The target was the bacterial Activator of Hsp90 ATPase homologue 1/2-like C-terminal domain-containing protein.

Target sequence: MTASTQHELVLVREFDAPREKIYKAWTDPDLMKQWFVPRPWGVAEATLDVRAGGSSVIVMQDPEGNQYPNRGVYLEIVKNEKIVFTDAYTSAWEPAEKPFFTGVILLEDLGNGRTKYTAKALHWRAEDKETHEKMGFHEGWGKAADQLAELLAKM

Starting nanobody, numbered sequentially along the chain: QVQLVESGGGLVQPGGSLRLSCAASGRPSALLLDNWVRQPPGKGLEWVSGINYDGSRKTYADSVEGRFTIIRDNDKKMVYLQMTSLKTEDTAVYYCARTIIGFGLVLYEGQGTQVTVSS

Predicted structure:
């Protein structure tokens, strides 16, 4: 059992899919648009430069058509194993005005085509972690994970 | 484009009450939270309270729980923050903000509304 000393929120799932499919769903813009945001919200556009220092732009869209761009930078990419991203920057070397968290996705092979999926949100302050939890981290990230499982079953 | 317009701030004595209003354009969504955040003098933004689309889920920062109540009126497209037992440390510019449940803050910054608590 691993305990973290950071201010983190954690979601853990076991998916009936190999790591490669999950990694592709996270890194292919056309796939990400199908699961990333809980319905009836969606993703209008995704531009993903999947490398350390690469930018990500995910444009979320509500049912009325309003758009909410989310910008970030990848900090670490290990193919089929790990994705680390942060909203502390809008592009390499450009600090964001309102950073909130750094995300860590870990994919562990369980054998027999199954994967342990760990999604973490790391926060700089305890207050930000508590805010994120009170703003529905477990519900929102859990619903996205359910949609990811649905997508994986069709791949 | 969504606009959030705050009003109702003012000068109030410690122990007093005040109600802030947010005209929240757009229709409520099951995955949408409307929030109050504040910026005390010389400090960063601090989340205060959130409410879901039908008002069935209300959340509060520890520092205001029991003193502040968040309320929504979907017919009038308004979100309110009823503040009671105000303290000098509640002095701040208050902003309303709209977010998706579980995804970080997506803020629409307006002018904000100033609340000053002093005797």
């Amino acid at each position: 059992m691993t305990a973290s000393t950071q201010h983190e929120l954690v979601l853990v799932r076991e998916f009936d899919a190999p790591r490669e499919k999950i990694y592709k769903a996270w890194t292919d813009p056309d796939l990400m648009k199908q699961w990333f945001v809980p319905r009836p919200w969606g993703v209008a556009e995704a531009t993903l430069d999947v490398r350390a220092g690469g930018s990500s732009v995910i444009v979320m869209q509500d049912p009325e058509g309003n758009q909410y761009p989310n910008r970030g930078v990848y900090l670490e990419i290990v193919k089929n194993e790990k994705i680390v991203f942060t909203d502390a920057y809008t592009s390499a070397w450009e600090p964001a005005e309102k950073p909130f968290f750094t995300g860590v996705i870990l994919l562990e092979d369980l054998g027999n085509g199954r994967t342990k999926y760990t999604a973490k949100a790391l926060h700089w302050r305890a207050e930000d972690k508590e805010t994120h939890e009170k703003m529905g981290f477990h519900e929102g990230w859990g619903k996205a994970a359910d949609q990811l499982a649905e997508l994986l079953a069709k791949m | 484009q969504v606009q959030l317009v705050e009003s109702g701030g003012g000068l109030v004595q410690p122990g007093g009450s005040l109600r802030l209003s947010c005209a929240a354009s757009g229709r409520p969504s099951a995955l949408l939270l409307d929030n109050w955040v504040r910026q005390p003098p010389g400090k960063g933004l601090e989340w205060v309270s959130g409410i879901n689309y039908d008002g069935s889920r209300k959340t509060y920062a520890d520092s205001v729980e029991g003193r502040f109540t968040i309320i929504r009126d979907n017919d009038k497209k308004m979100v309110y923050l009823q503040m009671t037992s105000l303290k000098t440390e509640d002095t701040a510019v208050y902003y309303c903000a709209r977010t998706i449940i579980g995804f970080g803050l997506v803020l629409y910054e307006g002018q904000g509304t100033q609340v000053t608590v002093s005797s």

All structures and outcomes here were computed by a predictive model, not measured, and real binding may differ.

## Step 1: positions 98, 103 and 107

Arg98→Tyr + Phe103→Trp + Leu107→Val gave a far poorer predicted binder than the starting design, which remained the reference. Originally, Phe103 lay against target Phe36, Val37, Pro38 and Met60, Leu107 touched target Lys98, and binder Arg98 had no consistent partner. The variant could not be placed reliably on the target. Tryptophan may have been too bulky, but its effect was not isolated.

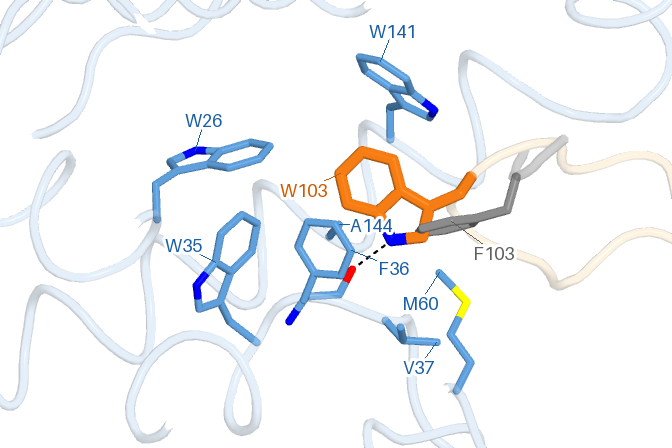
Phe103→Trp near target Phe36, Val37 and Met60, with the old side chain gray, the new one orange and target residues blue. Here and below, any dashes link polar atoms that lie close in one sampled model; the description keeps to bonds found in a majority of the models.

## Step 2: positions 27, 102 and 108

Predicted affinity decreased sharply with Arg27→Tyr + Gly102→Thr + Tyr108→Ile, and no dependable complex emerged. In the reference, the Gly102 backbone hydrogen-bonded to target His132, Met135 and Trp141, a close approach that might leave no room for a side chain. Hydrogen bonds from the Arg27 backbone to target Glu64 and from Tyr108 to target Tyr68 were also at stake.

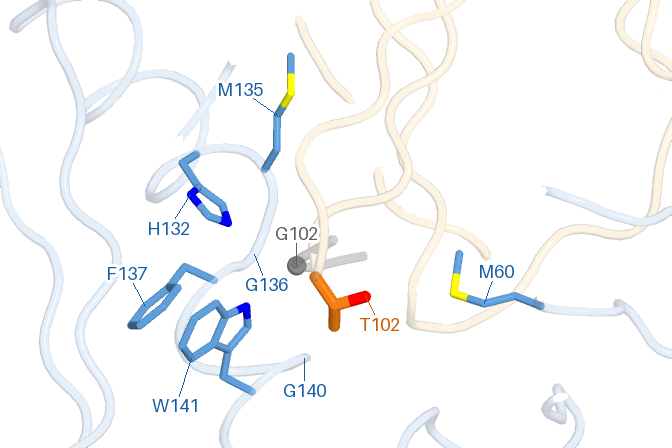
Gly102→Thr beside target His132, Met135 and Trp141.

## Step 3: positions 57, 101 and 105

Arg57→Val + Ile101→His + Leu105→Ile was predicted to weaken binding greatly. Arg57 had formed a salt bridge with target Glu139, while Ile101 rested on target Gly136 and Glu139, and Leu105 on target Met135. Valine cannot form that bridge and histidine is more polar than isoleucine, but the variant's placement was too uncertain to identify a cause.

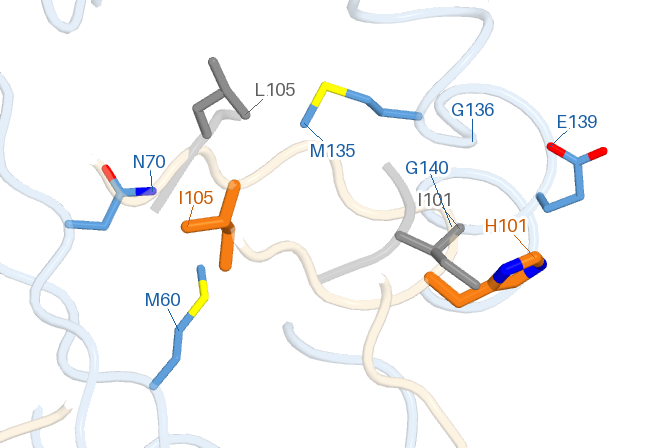
Ile101→His and Leu105→Ile with target Met135, Gly136 and Glu139.

## Step 4: positions 57, 100 and 103

Arg57→Tyr + Ile100→Leu + Phe103→Tyr produced a better predicted binder, which became the reference. Tyr57 exchanged the salt bridge for a hydrogen bond to the backbone of target Lys134. Leu100 kept the contact with target Trp41 and added Val37.

Tyr103 hydrogen-bonded to the backbone of target Phe36, retained packing on Val37, Pro38 and Met60, and reached Gly140. Binder Leu107 also gained contact with target Tyr68. Tyrosine can combine ring packing with a polar bond, which plausibly suited these sites, although no single replacement could be credited.

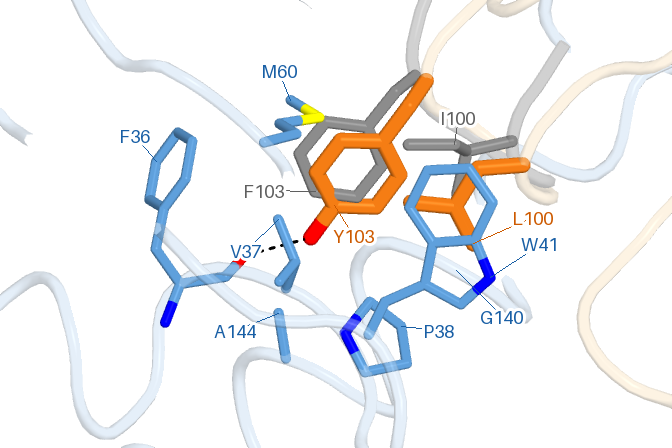
Phe103→Tyr and Ile100→Leu among target Phe36, Val37, Pro38 and Trp41.

## Step 5: positions 32, 57 and 102

The variant carrying Leu32→Pro + Tyr57→Phe + Gly102→Val was expected to be a much weaker binder, and its position on the target was unresolved. Proline could have distorted the loop where Leu32 met target Trp41, and phenylalanine lacked the hydroxyl available for bonding to target Lys134. As in step 2, a branched side chain may have crowded the backbone hydrogen bonds at binder position 102.

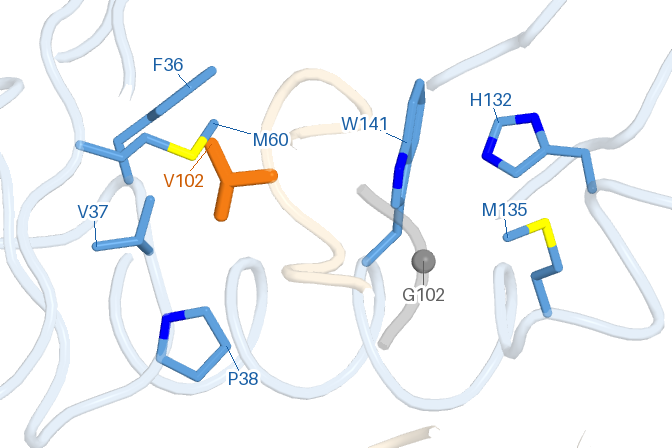
Gly102→Val, laid onto the reference pose, near target His132, Met135 and Trp141.

## Step 6: positions 33, 99 and 105

Leu33→Val + Thr99→Tyr + Leu105→Met was inferior by the score. The shorter Val33 only grazed target Met135, against which Leu33 had packed, while Tyr99 preserved threonine's contact with that residue. Met105 reached target Met60 and Tyr68, whereas Leu105 had by now only brushed Met135. Binder Tyr57 also lost its hydrogen bond, so the losses apparently outweighed the new packing.

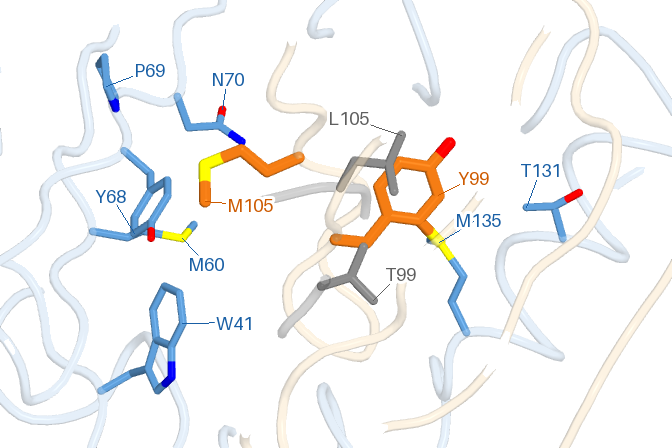
Leu105→Met and Thr99→Tyr with target Met60, Tyr68 and Met135.

## Step 7: position 105

With Leu105→Lys alone, predicted affinity increased, and the variant became the reference. A marginal contact with target Met135 gave way to a hydrogen bond with the backbone of target Pro69. Lysine's long, flexible side chain can carry an amino group to a backbone carbonyl, which probably served this position better than a poorly packed leucine.

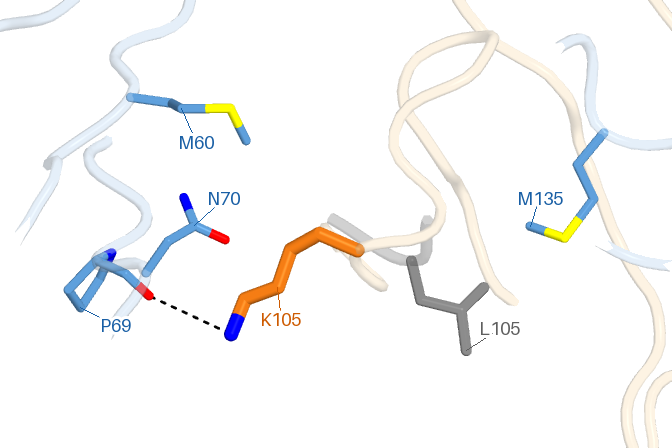
Leu105→Lys near target Pro69, Asn70 and Met135.

## Step 8: positions 33, 57 and 103

Leu33→Ile + Tyr57→Trp + Tyr103→Gln yielded a much poorer predicted binder. Ile33 still met target Met135, and Trp57 lay against target Lys134 and Met135 without tyrosine's hydrogen bond. Gln103 touched target Met60 but gave up the bond to Phe36 and the packing on Val37, Pro38 and Gly140.

Elsewhere, binder Trp47 lost contact with target Met135. Binder Asp62 lost its salt bridge to target Lys134, along with an unfavorable proximity to Glu130. The decline may therefore have had several sources.

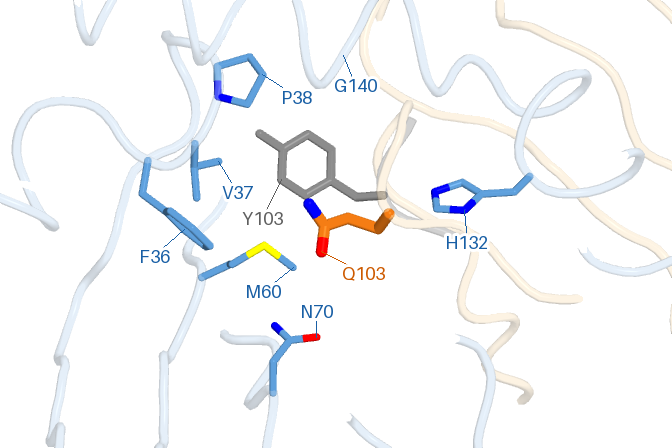
Tyr103→Gln among target Phe36, Val37, Pro38 and Met60.

## Step 9: positions 33, 102 and 103

Leu33→Phe + Gly102→Phe + Tyr103→Arg was far inferior by the score, and no credible bound arrangement was found. The replacements altered Leu33, which had rested on target Met135, the closely hydrogen-bonded Gly102, and the ring beside target Val37 and Pro38. Crowding at binder position 102 was again plausible, though never tested alone.

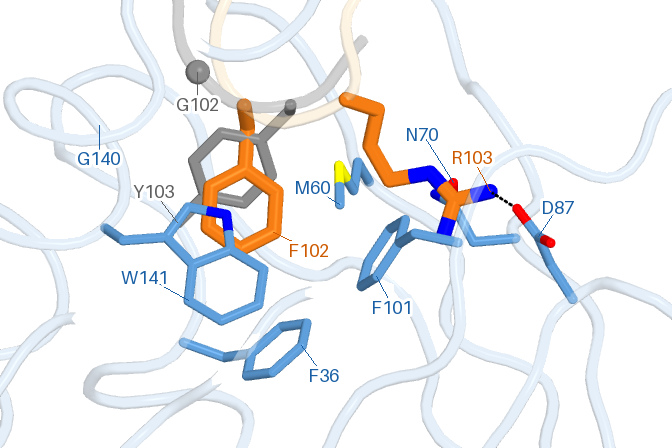
Gly102→Phe and Tyr103→Arg near target Phe36, Met60 and Trp141.

## Step 10: positions 57, 100 and 106

Tyr57→Lys + Leu100→Ile + Val106→Gly was predicted to weaken binding. Lys57 traded the bond to target Lys134 for a salt bridge with Glu139, and Ile100 touched target Pro38 and Trp41 instead of Trp41 and Met60. Binder Val2 and Ser29 gained contacts with target Asn66 and Pro63, respectively. These changes did not clearly explain the decline. Position 106 had no regular partner in either design, although glycine might have loosened the loop.

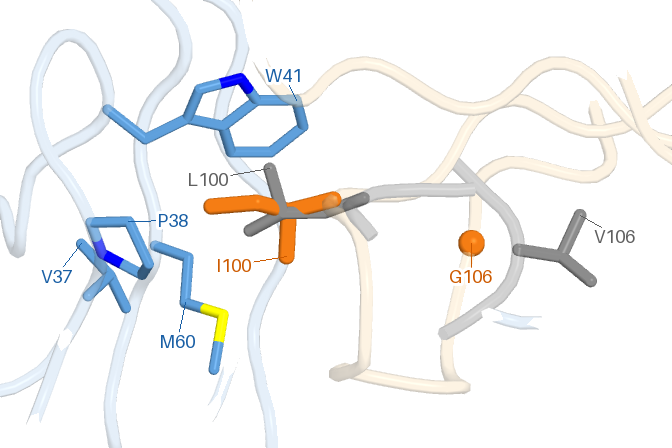
Leu100→Ile and Val106→Gly with target Pro38, Trp41 and Met60.

## Step 11: position 103

Predicted affinity decreased with Tyr103→Arg alone. Arginine preserved the hydrogen bond to the backbone of target Phe36 but lost the packing against Val37, Pro38 and Gly140. This suggested that the bond was insufficient by itself, and that this largely nonpolar site preferred a ring to a flexible, charged chain.

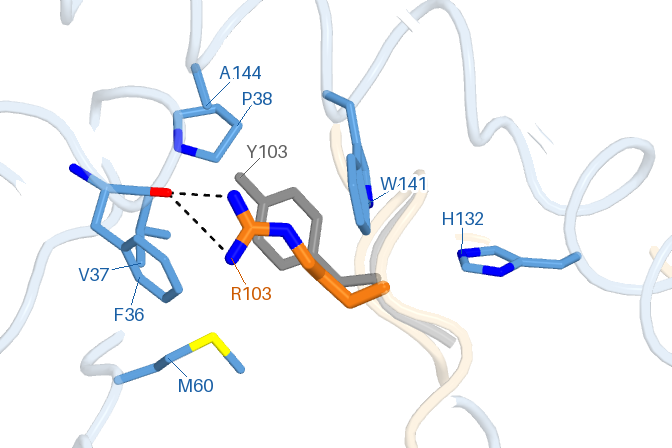
Tyr103→Arg beside target Phe36, Val37 and Pro38.

## Step 12: positions 29, 55 and 106

Ser29→Asp + Gly55→Ser + Val106→Ile was predicted to strengthen binding, and all three replacements entered the reference. Ser29 had lacked a stable contact, whereas Asp29 hydrogen-bonded to target Trp41, whose indole NH can donate to a carboxylate. Positions 55 and 106 made no lasting target contact before or after. The new bond was the most visible explanation, but indirect effects of the other two replacements could not be excluded.

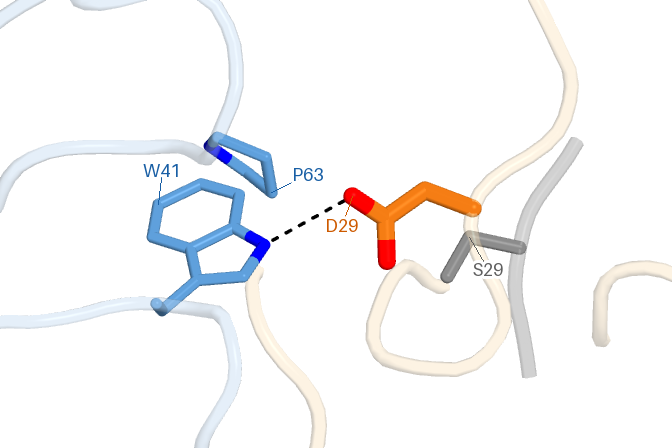
Ser29→Asp near target Trp41 and Pro63.

## Step 13: position 103

Tyr103→Phe left predicted affinity essentially unchanged, and the reference kept tyrosine. Phenylalanine settled against target Met60, without the bond to Phe36 or the contacts with Val37, Pro38 and Gly140. Taken with step 11, this implied that an aromatic ring able to pack in this site mattered more than the hydrogen bond.

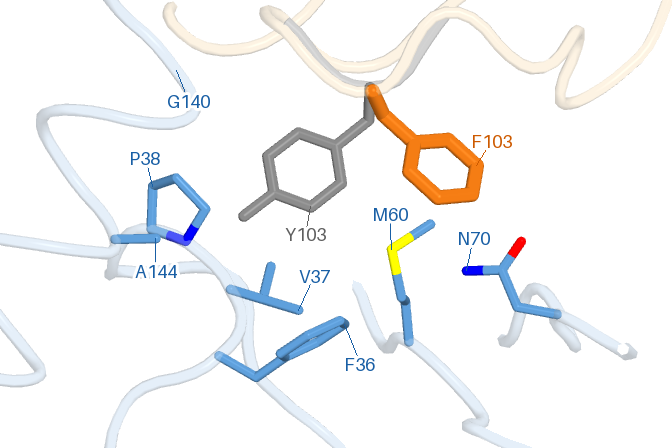
Tyr103→Phe among target Phe36, Val37, Pro38 and Met60.

## Step 14: positions 32, 35 and 103

Leu32→Tyr + Asn35→Ser + Tyr103→Phe made a far poorer predicted binder. Tyr32 maintained the packing on target Trp41 and added a hydrogen bond to target Asp62, while Ser35, like asparagine, only skimmed target Met135. Phe103 behaved as it had in step 13, where it was tolerated. That pointed to the replacements at 32 or 35, or to the combination, but the contacts offered no clear cause.

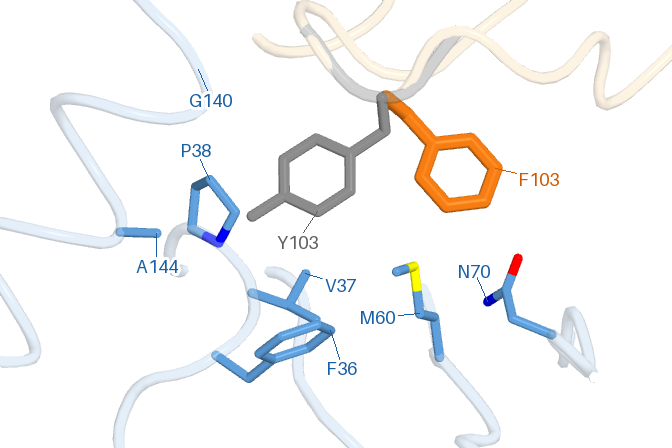
Tyr103→Phe with target Phe36, Met60 and Gly140.

## Step 15: positions 33, 100 and 107

A large decrease in predicted affinity followed Leu33→Ile + Leu100→Val + Leu107→Val. Ile33 retained little of leucine's contact with target Met135, and Val100 kept target Trp41 but lost Met60. Val107 still touched target Trp41 and Tyr68, while binder Leu31 gained target Pro40 and lost Lys143. Side chains that branch closer to the backbone may together have filled the interface less well than the leucines.

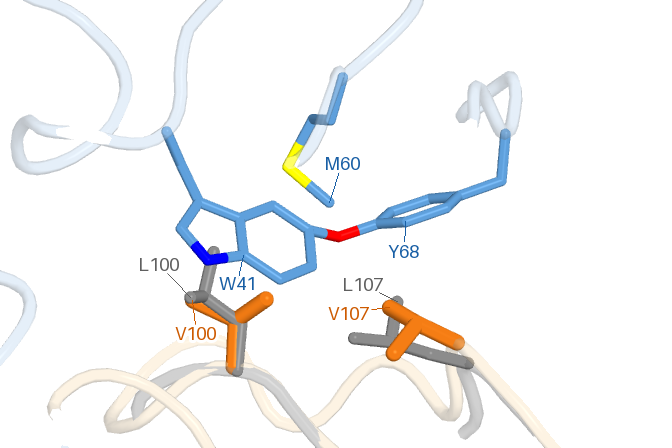
Leu107→Val and Leu100→Val near target Trp41, Met60 and Tyr68.

## Step 16: position 31

Leu31→Val was about equal to the reference by the score and was not carried forward. Valine met the same target residues as leucine, Pro38, Trp41 and Lys143, and binder Leu100 gained contact with target Pro38. The smaller nonpolar side chain appeared sufficient here.

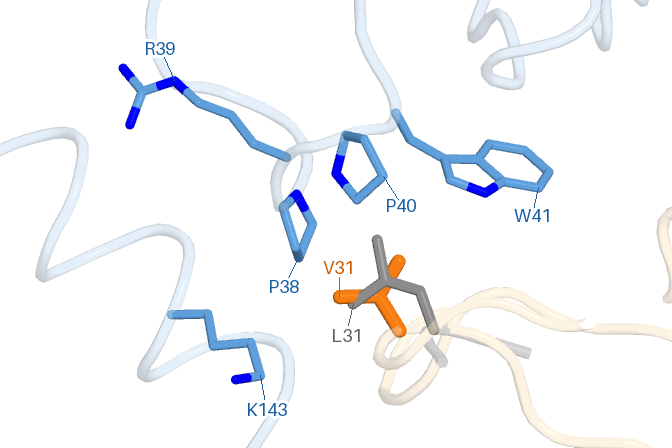
Leu31→Val beside target Pro38, Trp41 and Lys143.

## Step 17: positions 55, 100 and 107

With Ser55→Gly + Leu100→Ile + Leu107→Val, the design was expected to be a weaker binder. Position 55 still had no persistent partner. Ile100 held target Trp41 but lost Met60, and Val107 held target Tyr68 but lost Trp41. Binder Leu31 gained target Pro40, which apparently did not compensate for the reduced packing.

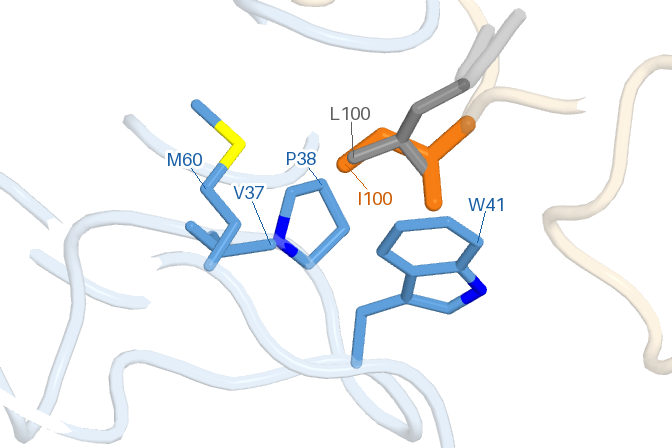
Leu100→Ile with target Val37, Pro38, Trp41 and Met60.

## Final design

The design from step 12 was the best overall and a far better predicted binder than the starting nanobody. It carried Ser29→Asp + Gly55→Ser + Arg57→Tyr + Ile100→Leu + Phe103→Tyr + Leu105→Lys + Val106→Ile, and its interface was modelled with confidence.

Final sequence: QVQLVESGGGLVQPGGSLRLSCAASGRPDALLLDNWVRQPPGKGLEWVSGINYDSSYKTYADSVEGRFTIIRDNDKKMVYLQMTSLKTEDTAVYYCARTLIGYGKILYEGQGTQVTVSS

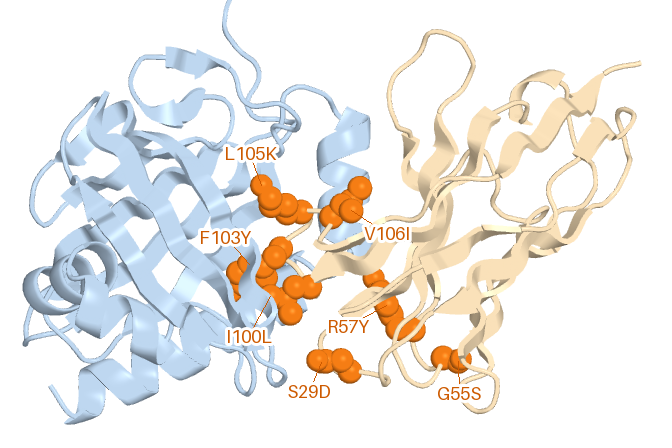
The final complex, with the target pale blue, the binder pale orange and side chains that differ from the start as orange spheres.

## What the predictions favored

The predictions favored a binder loop fitted closely between the target's Phe36–Trp41 segment and its His132–Trp141 region. Gly102 supplied backbone hydrogen bonds there, beside the nonpolar Ile101. Every variant that replaced this glycine fared far worse, although each had other replacements too. Position 103 suited an aromatic ring, with tyrosine and phenylalanine comparable and arginine poorer.

Nonpolar side chains at binder positions 31, 32, 100 and 107 surrounded target Trp41, and Leu33 covered target Met135. Valine was tolerated at 31, but combinations replacing leucine at 32, 33, 100 or 107 all lowered predicted affinity, even when the new residue was valine or isoleucine.

Among polar residues, Lys105 was the only individually demonstrated predicted gain, although its bond to target Pro69 was not seen in the final complex. Asp29 and Tyr57 provided hydrogen bonds within favorable combinations. Binder Tyr108 bonded to target Asp62 and Tyr68, and the untested binder Asp62 and Glu109 formed salt bridges with target Lys134 and Lys98, respectively. Overall, the predictions favored keeping these polar contacts while avoiding a side chain at 102, a nonaromatic residue at 103, and thinner packing on target Trp41, Met60 and Met135.